Designing a minibinder for a 4Fe-4S dicluster domain-containing protein

Our target was a 4Fe-4S dicluster domain-containing protein.

Target sequence: MKNEYLKNYGAPSLDELKKLPSFPKRKDFEKGPIAVIECIEEIPCNPCEKSCPTGAITIGKPITNLPRIHFEKCIGCGICVAACPGLAIYIKHLNYSEEEALISFPYEFLHLPQKDDIVKLVGRLGEEICKGKVVEILNAKWNNHTPIIRVSYNKKYFDKVVTIKRLKKNNCHNKMNNL

Starting binder: NPVRELVALLSRRGRRKLLQYLQIAAAAGSFQAQLRTVRRIARRHGAIEGLTNEEVLERVRAIWENPSYLQ

Predicted structure:
Amino acid sequence: MKNEYLKNYGAPSLDELKKLPSFPKRKDFEKGPIAVIECIEEIPCNPCEKSCPTGAITIGKPITNLPRIHFEKCIGCGICVAACPGLAIYIKHLNYSEEEALISFPYEFLHLPQKDDIVKLVGRLGEEICKGKVVEILNAKWNNHTPIIRVSYNKKYFDKVVTIKRLKKNNCHNKMNNL
Amino acid sequence: NPVRELVALLSRRGRRKLLQYLQIAAAAGSFQAQLRTVRRIARRHGAIEGLTNEEVLERVRAIWENPSYLQ
């Protein structure tokens, strides 16, 4: 079967991701935040497994296996988000509030947002989806030197949102207008 | 060169993480894993801003239509 989105754009579609061994279904988000692993590369890599404090993420043998995650063991801590060198893991929380979801993602670009900034959320191809509000920036020793940005947004966009549009030097402290 | 453009936009920690990934993919002999990951990160975050969506698509298509880029 062809992975046409992955071949043509370098990023998998949602339909291609749903074929991964442990891509979550809607029901898996009902109990709280969980890690979403979008790694599609069969390479000898296991920081996600090694870093997981509950053993929720397994690679096993051979080390080139795609990762599997046991959502019942996942506590949504985000350690794997920071550990993944491919930046392929984020935490999603569907029921953050009645109307909003929360996404926590790694951000290794030079110009960080600040708490309360309004940012542009993007999909898997970088297409603008909606605006969101920066709730928190986690930059502590436990997250292994990787800034993790937490952004709230309207949960109707839950399946599309994966990160933010990169901030530029001139915009790193600017508020987004309400439009 | 999208790799050079992406590296210029990353923090020092982000560059270290990208190099770690590229070393792992190279150990697997996988040029495609390297290329896909660089394009995913760059495109997803708007790091290739000098190109329209159609120009990015043309570059991706040209790579897949010329197997020498995949070897």

Every structure and outcome here came from prediction, and no affinity was measured.

1. The first mutant combined Pro2Ala, in the binder's first helix, with Ser30Asn, in a loop. Neither old residue had a steady target contact. Grafting these edits onto the starting design improved its predicted grip. Asn30 settled against target Ile43, while binder Ala28 let go of it. The new contact may have helped, though neither edit was tried alone. This mutant became the parent, the best design so far and the base for further edits.

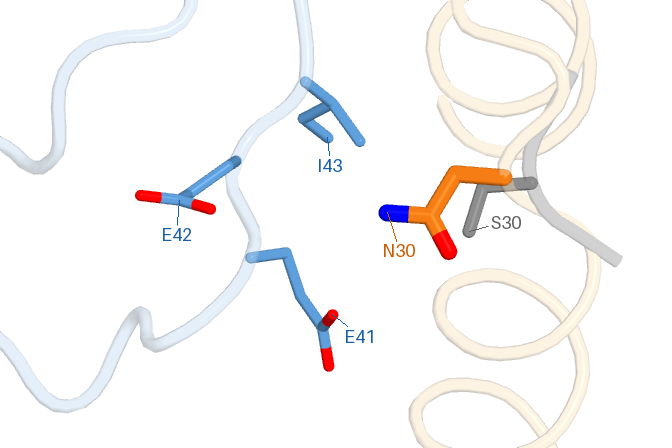
Ser30Asn beside target Glu41, Glu42 and Ile43, with the old side chain gray, the new one orange and target residues blue. Here and below, any dashes link polar atoms that lie close in one sampled model; the discussion ignores those that don't recur across predictions.

2. Next came Leu10His and Arg44His. The binder's loop residue Leu10 had rested on target Phe109, while Arg44, in the third helix, paired with target Glu38 and hydrogen-bonded to the Arg124 backbone. This variant lost much of its predicted affinity. His10 still met Phe109, but His44 gave up both polar links and lay against target Phe109 and Thr163. Histidine was probably too short and too weakly charged to replace arginine.

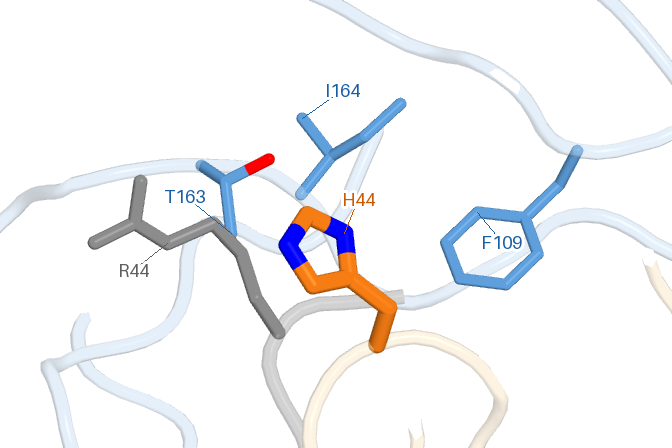
Arg44His near target Phe109, Thr163 and Ile164, with the old binder laid onto the new pose.

3. Arg40Gln and Glu49Met removed two charges. Binder Arg40 had hydrogen-bonded to the backbone of target Gly86 and Leu87, and binder Glu49 had formed a salt bridge with target Lys165. With these applied, binding was expected to be greatly reduced. No reliable pose emerged, so the cause was uncertain, but glutamine may have lacked the necessary reach, and methionine could not pair with lysine.

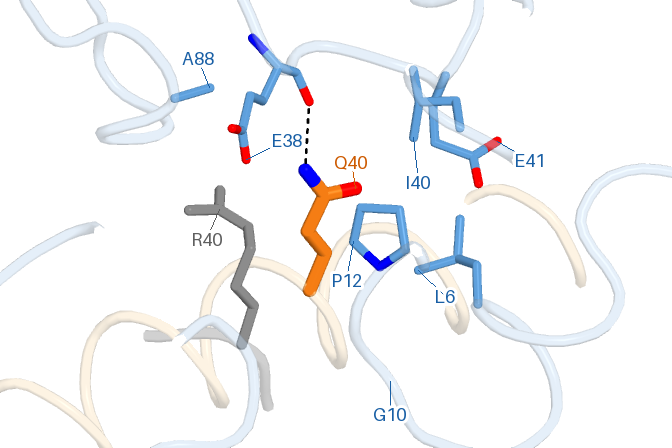
Arg40Gln among target Leu6, Glu38, Glu41 and Ala88.

4. Arg43Ala and Arg44Lys changed neighbours in the third helix. Arg43 had leaned on target Tyr9 and Leu125, and Arg44 had held target Glu38 and Arg124. With this pair, modelled binding came out far weaker than for the parent. Ala43 kept Leu125, and Lys44 still lay along Arg124, but its hydrogen bond there and the Glu38 salt bridge were gone. That suggested position 44 needed arginine's broad, forked tip as well as its charge.

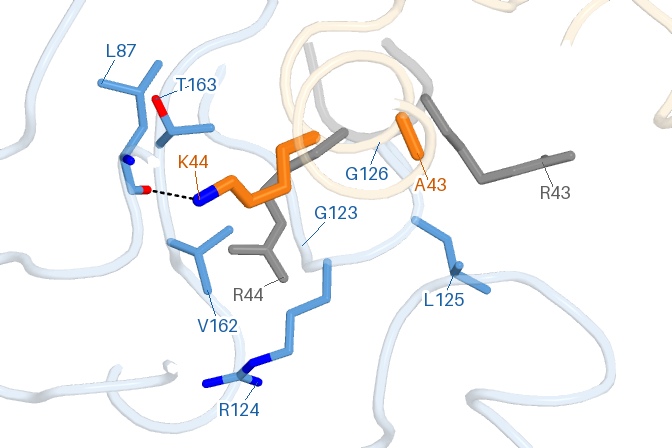
Arg44Lys and Arg43Ala beside target Leu87, Arg124, Leu125 and Val162.

5. Leu9Ile came with Arg36Met. Binder Leu9, in a loop, had touched target Phe109 and Arg166 and shared a backbone hydrogen bond with Leu110. Binder Arg36 had formed a salt bridge with target Glu41. Predicted affinity after these edits was reduced. Ile9 preserved leucine's contacts, whereas Met36 touched Glu41 without pairing with its charge, making the lost bridge the likelier cause.

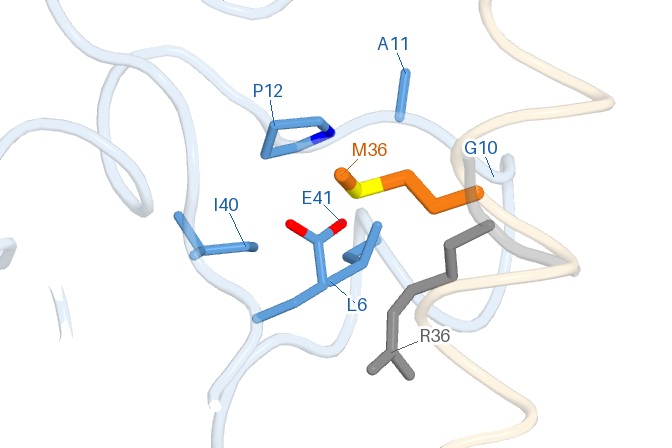
Arg36Met near target Leu6, Gly10, Ile40 and Glu41.

6. Ala25Lys and Ala33Leu enlarged two small binder residues. Ala25, in the second helix, had only grazed target Ile43, and Ala33, in the third, had sat against target Glu41. Grafting them onto the parent greatly loosened its predicted grip. The binder could not be placed with confidence. Crowding was plausible, but this pair alone could not show where.

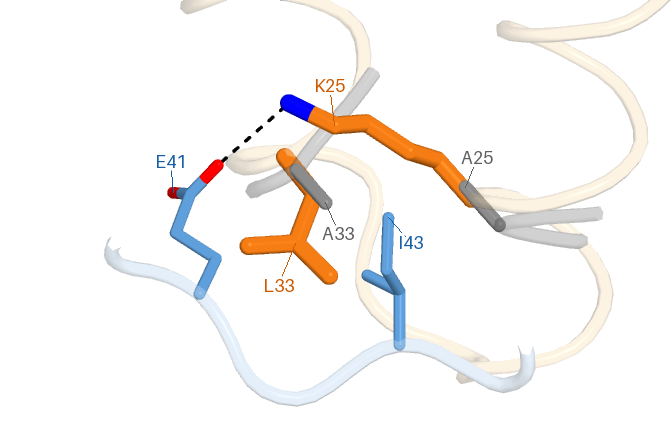
Ala33Leu and Ala25Lys beside target Glu41 and Ile43.

7. Leu9Asp was paired with Arg13Tyr. Leu9 had lain against target Phe109 and Arg166, while Arg13, in the second helix, had touched target Glu108 and Thr146 and hydrogen-bonded to the Asn144 and His145 backbones. The variant lost predicted affinity. Asp9 gained a salt bridge to Arg166 but left Phe109, and Tyr13 merely rested on His145. The new charge pair apparently failed to cover those losses.

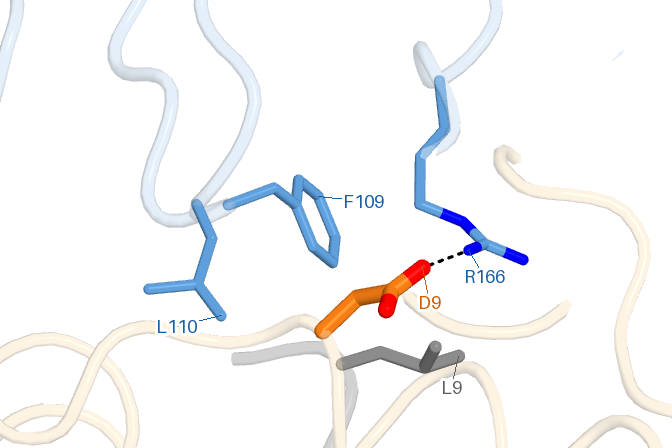
Leu9Asp near target Phe109, Leu110 and Arg166.

8. Ala33Lys and Arg36Leu altered two binder residues that had met target Glu41, the first by packing and the second through a salt bridge. With both applied, computed binding was reduced. Lys33 touched Glu41 and hydrogen-bonded to the backbone of target Glu42, while Leu36 moved to target Lys7. Neither restored the bridge, which again looked valuable.

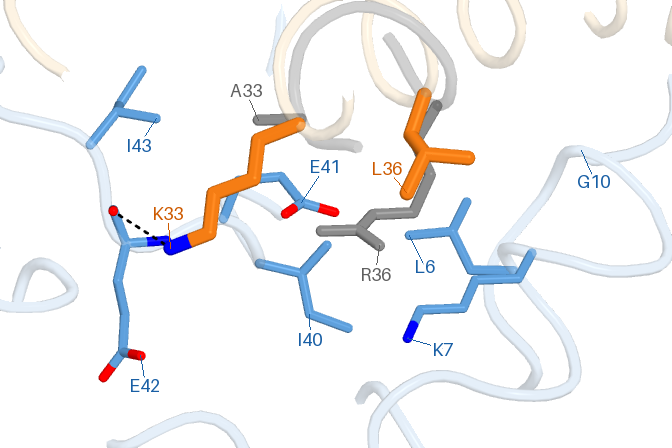
Arg36Leu and Ala33Lys among target Lys7, Glu41, Glu42 and Ile43.

9. Ala33Leu then appeared alone, replacing the methyl group that had sat against target Glu41. With it, predicted binding came out far weaker than for the parent, and no dependable pose was found. This edit was therefore enough to account for the sixth mutant's failure. Since lysine here had still allowed a pose, the trouble was perhaps leucine's branched, nonpolar bulk beside an acidic residue.

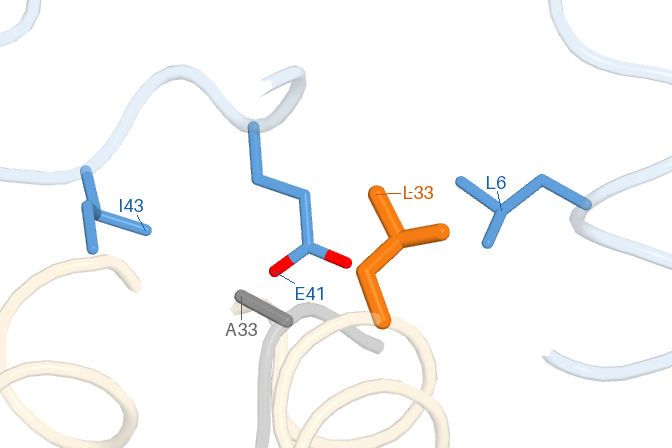
Ala33Leu beside target Leu6, Glu41 and Ile43.

10. Ala8Asn and Leu10Glu followed. Ala8, ending the binder's first helix, had brushed target Leu110, and Leu10 had rested on target Phe109. Expected affinity after these edits was sharply reduced. There was no trustworthy pose to inspect, but a carboxylate probably made a poor partner for the phenylalanine ring.

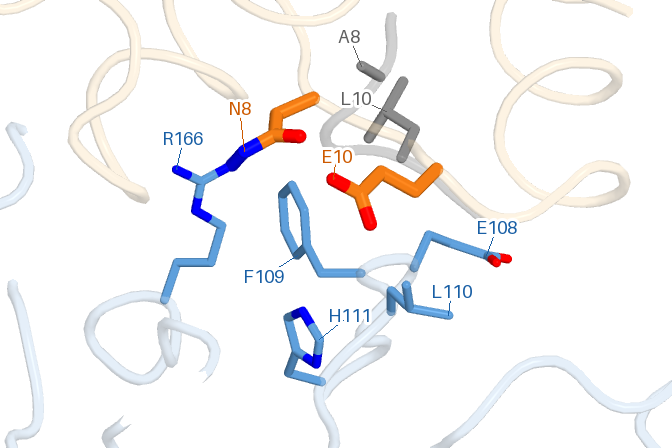
Leu10Glu and Ala8Asn near target Glu108, Phe109 and Leu110.

11. Ala8Ile came with Arg43Asp, changing the binder's light contact with target Leu110 and its packing on target Tyr9 and Leu125. Grafting these onto the parent left its predicted grip about the same, and the parent was kept. Ile8 still only brushed Leu110, and Asp43 hardly reached Leu125. Both positions seemed tolerant, which pointed to Arg44Lys as the fourth mutant's main problem.

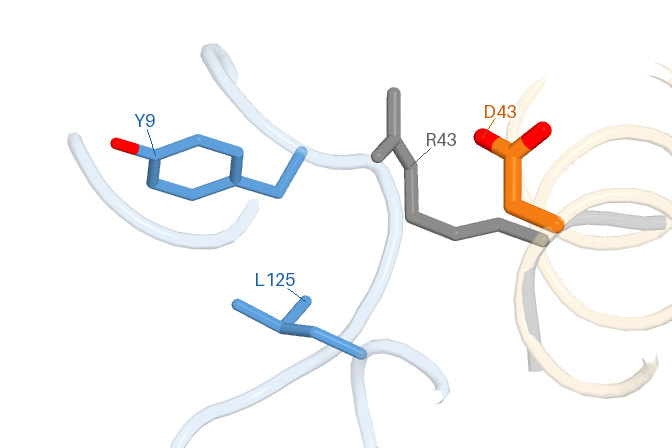
Arg43Asp beside target Tyr9 and Leu125.

12. Lys17Leu was combined with Arg40Ser. From the second helix, Lys17 had formed a salt bridge with target Glu108 and hydrogen bonds with Thr146 and the Ala82 backbone. Arg40 had held the backbone of target Gly86 and Leu87. This variant suffered a large loss of predicted affinity and had no convincing pose. Stripping two polar anchors was the likely reason, though their shares could not be separated.

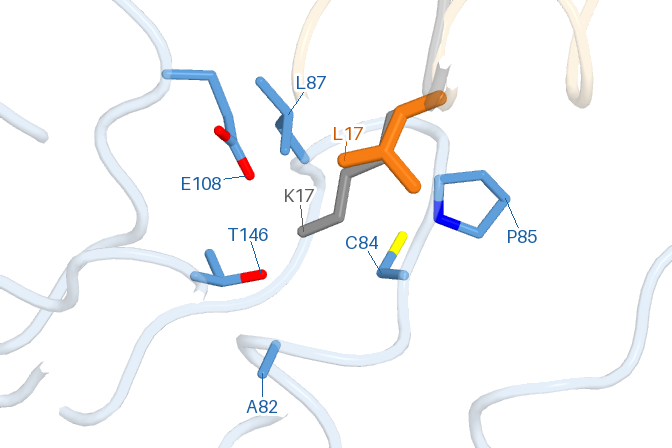
Lys17Leu among target Ala82, Pro85, Glu108 and Thr146.

13. Leu9Phe and Arg13His put rings where leucine had met target Phe109 and Arg166, and where arginine had bonded to target Asn144 and His145. With these applied, modelled binding was greatly reduced. The pose was too uncertain to read contacts from, although stiff, bulky rings may have fitted poorly at either site.

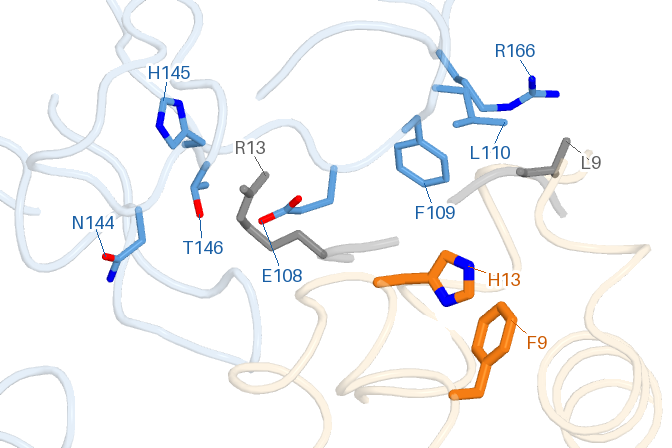
Arg13His and Leu9Phe near target Phe109, His145 and Arg166, with the mutant laid onto the parent's pose.

14. Leu9Pro and Arg13Ser put smaller residues at those same binder sites, facing target Phe109 and His145 respectively. With them, predicted binding came out far stronger than for the parent. Pro9 lost leucine's packing but kept the backbone bond to target Leu110, and Ser13 hydrogen-bonded to target Glu108 and Thr146. Proline may have stiffened the loop while serine supplied compact polar contacts, but neither was isolated. Both passed into the new parent.

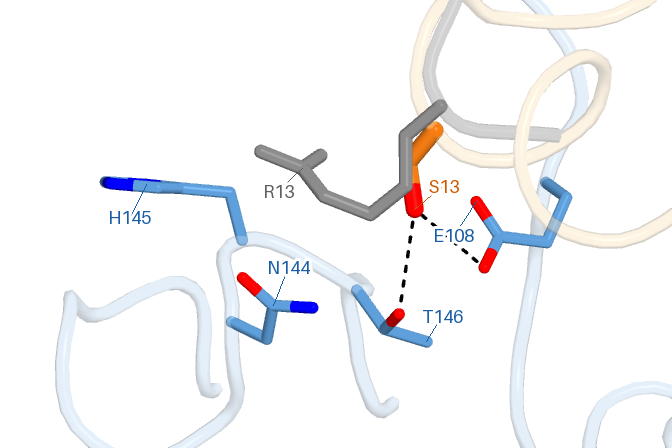
Arg13Ser beside target Glu108, Asn144, His145 and Thr146.

15. Ala42Tyr changed a third-helix residue that had made no lasting target contact. The variant gained predicted affinity and became the parent. Tyr42 itself only skimmed target Phe109, but binder Pro9 and Ala47 now packed against that ring. The benefit was probably indirect, with tyrosine helping nearby residues settle around it.

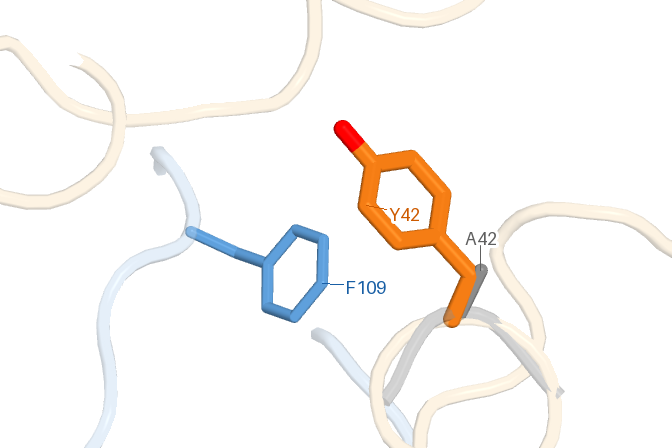
Ala42Tyr near target Phe109.

16. Ser13Arg came with His45Arg. Ser13 had bonded to target Glu108 and Thr146, while His45, in the third helix, had nestled against target Tyr107, Phe109 and Thr163 and bonded to the Ile164 backbone. Computed affinity after these edits was greatly reduced, so the parent stayed. Arg13 recovered its earlier contacts at the cost of serine's bonds, and Arg45 found new hydrogen bonds but lost Tyr107 and Ile164. Either exchange could have caused the drop.

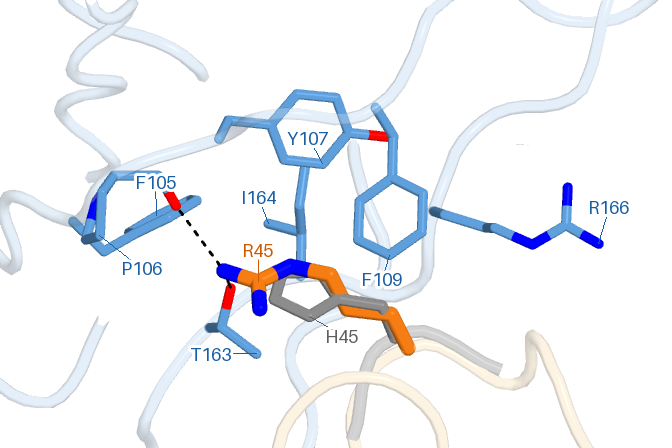
His45Arg among target Pro106, Tyr107, Phe109, Thr163 and Ile164.

The best design was thus the fifteenth mutant, carrying Pro2Ala, Leu9Pro, Arg13Ser, Ser30Asn and Ala42Tyr. Its interface was confidently modelled, and it was predicted to bind far better than the start.

Final binder: NAVRELVAPLSRSGRRKLLQYLQIAAAAGNFQAQLRTVRRIYRRHGAIEGLTNEEVLERVRAIWENPSYLQ

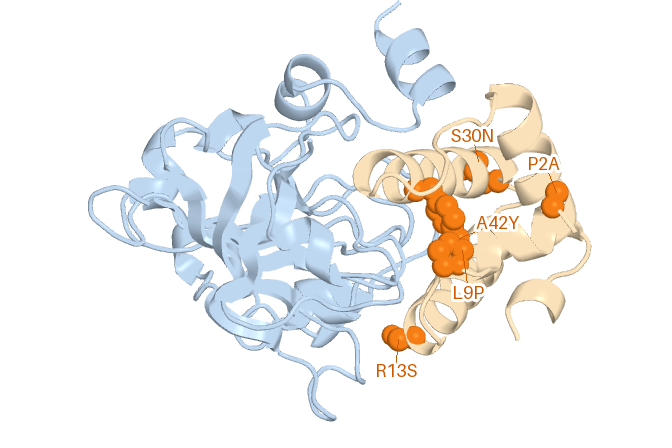
The final complex, with the target pale blue, the binder pale orange and side chains that differ from the start as orange spheres.

So what did this target want? Around target Phe109, the predictions favored a largely nonpolar surround of binder Pro9, Leu10, Ile41, His45 and Ala47, helped by Tyr42. At target Glu108 and Thr146, they favored a small hydrogen-bonding serine at binder position 13 and a lysine at 17. Binder Tyr21 and Ile24 covered target Ile43, though neither was ever edited.

Along the third helix, the predictions favored arginines at 36, 40 and 44, serving target Glu41, the Gly86 and Leu87 backbone, and Glu38 respectively, with a small alanine at 33. Binder positions 8 and 43 appeared forgiving. The clearest thing to avoid was leucine at 33. On the less certain evidence of paired edits, the predictions also disfavored aromatic rings at 9 and 13, polar replacements at 10, and any loss of the anchoring lysine or arginines.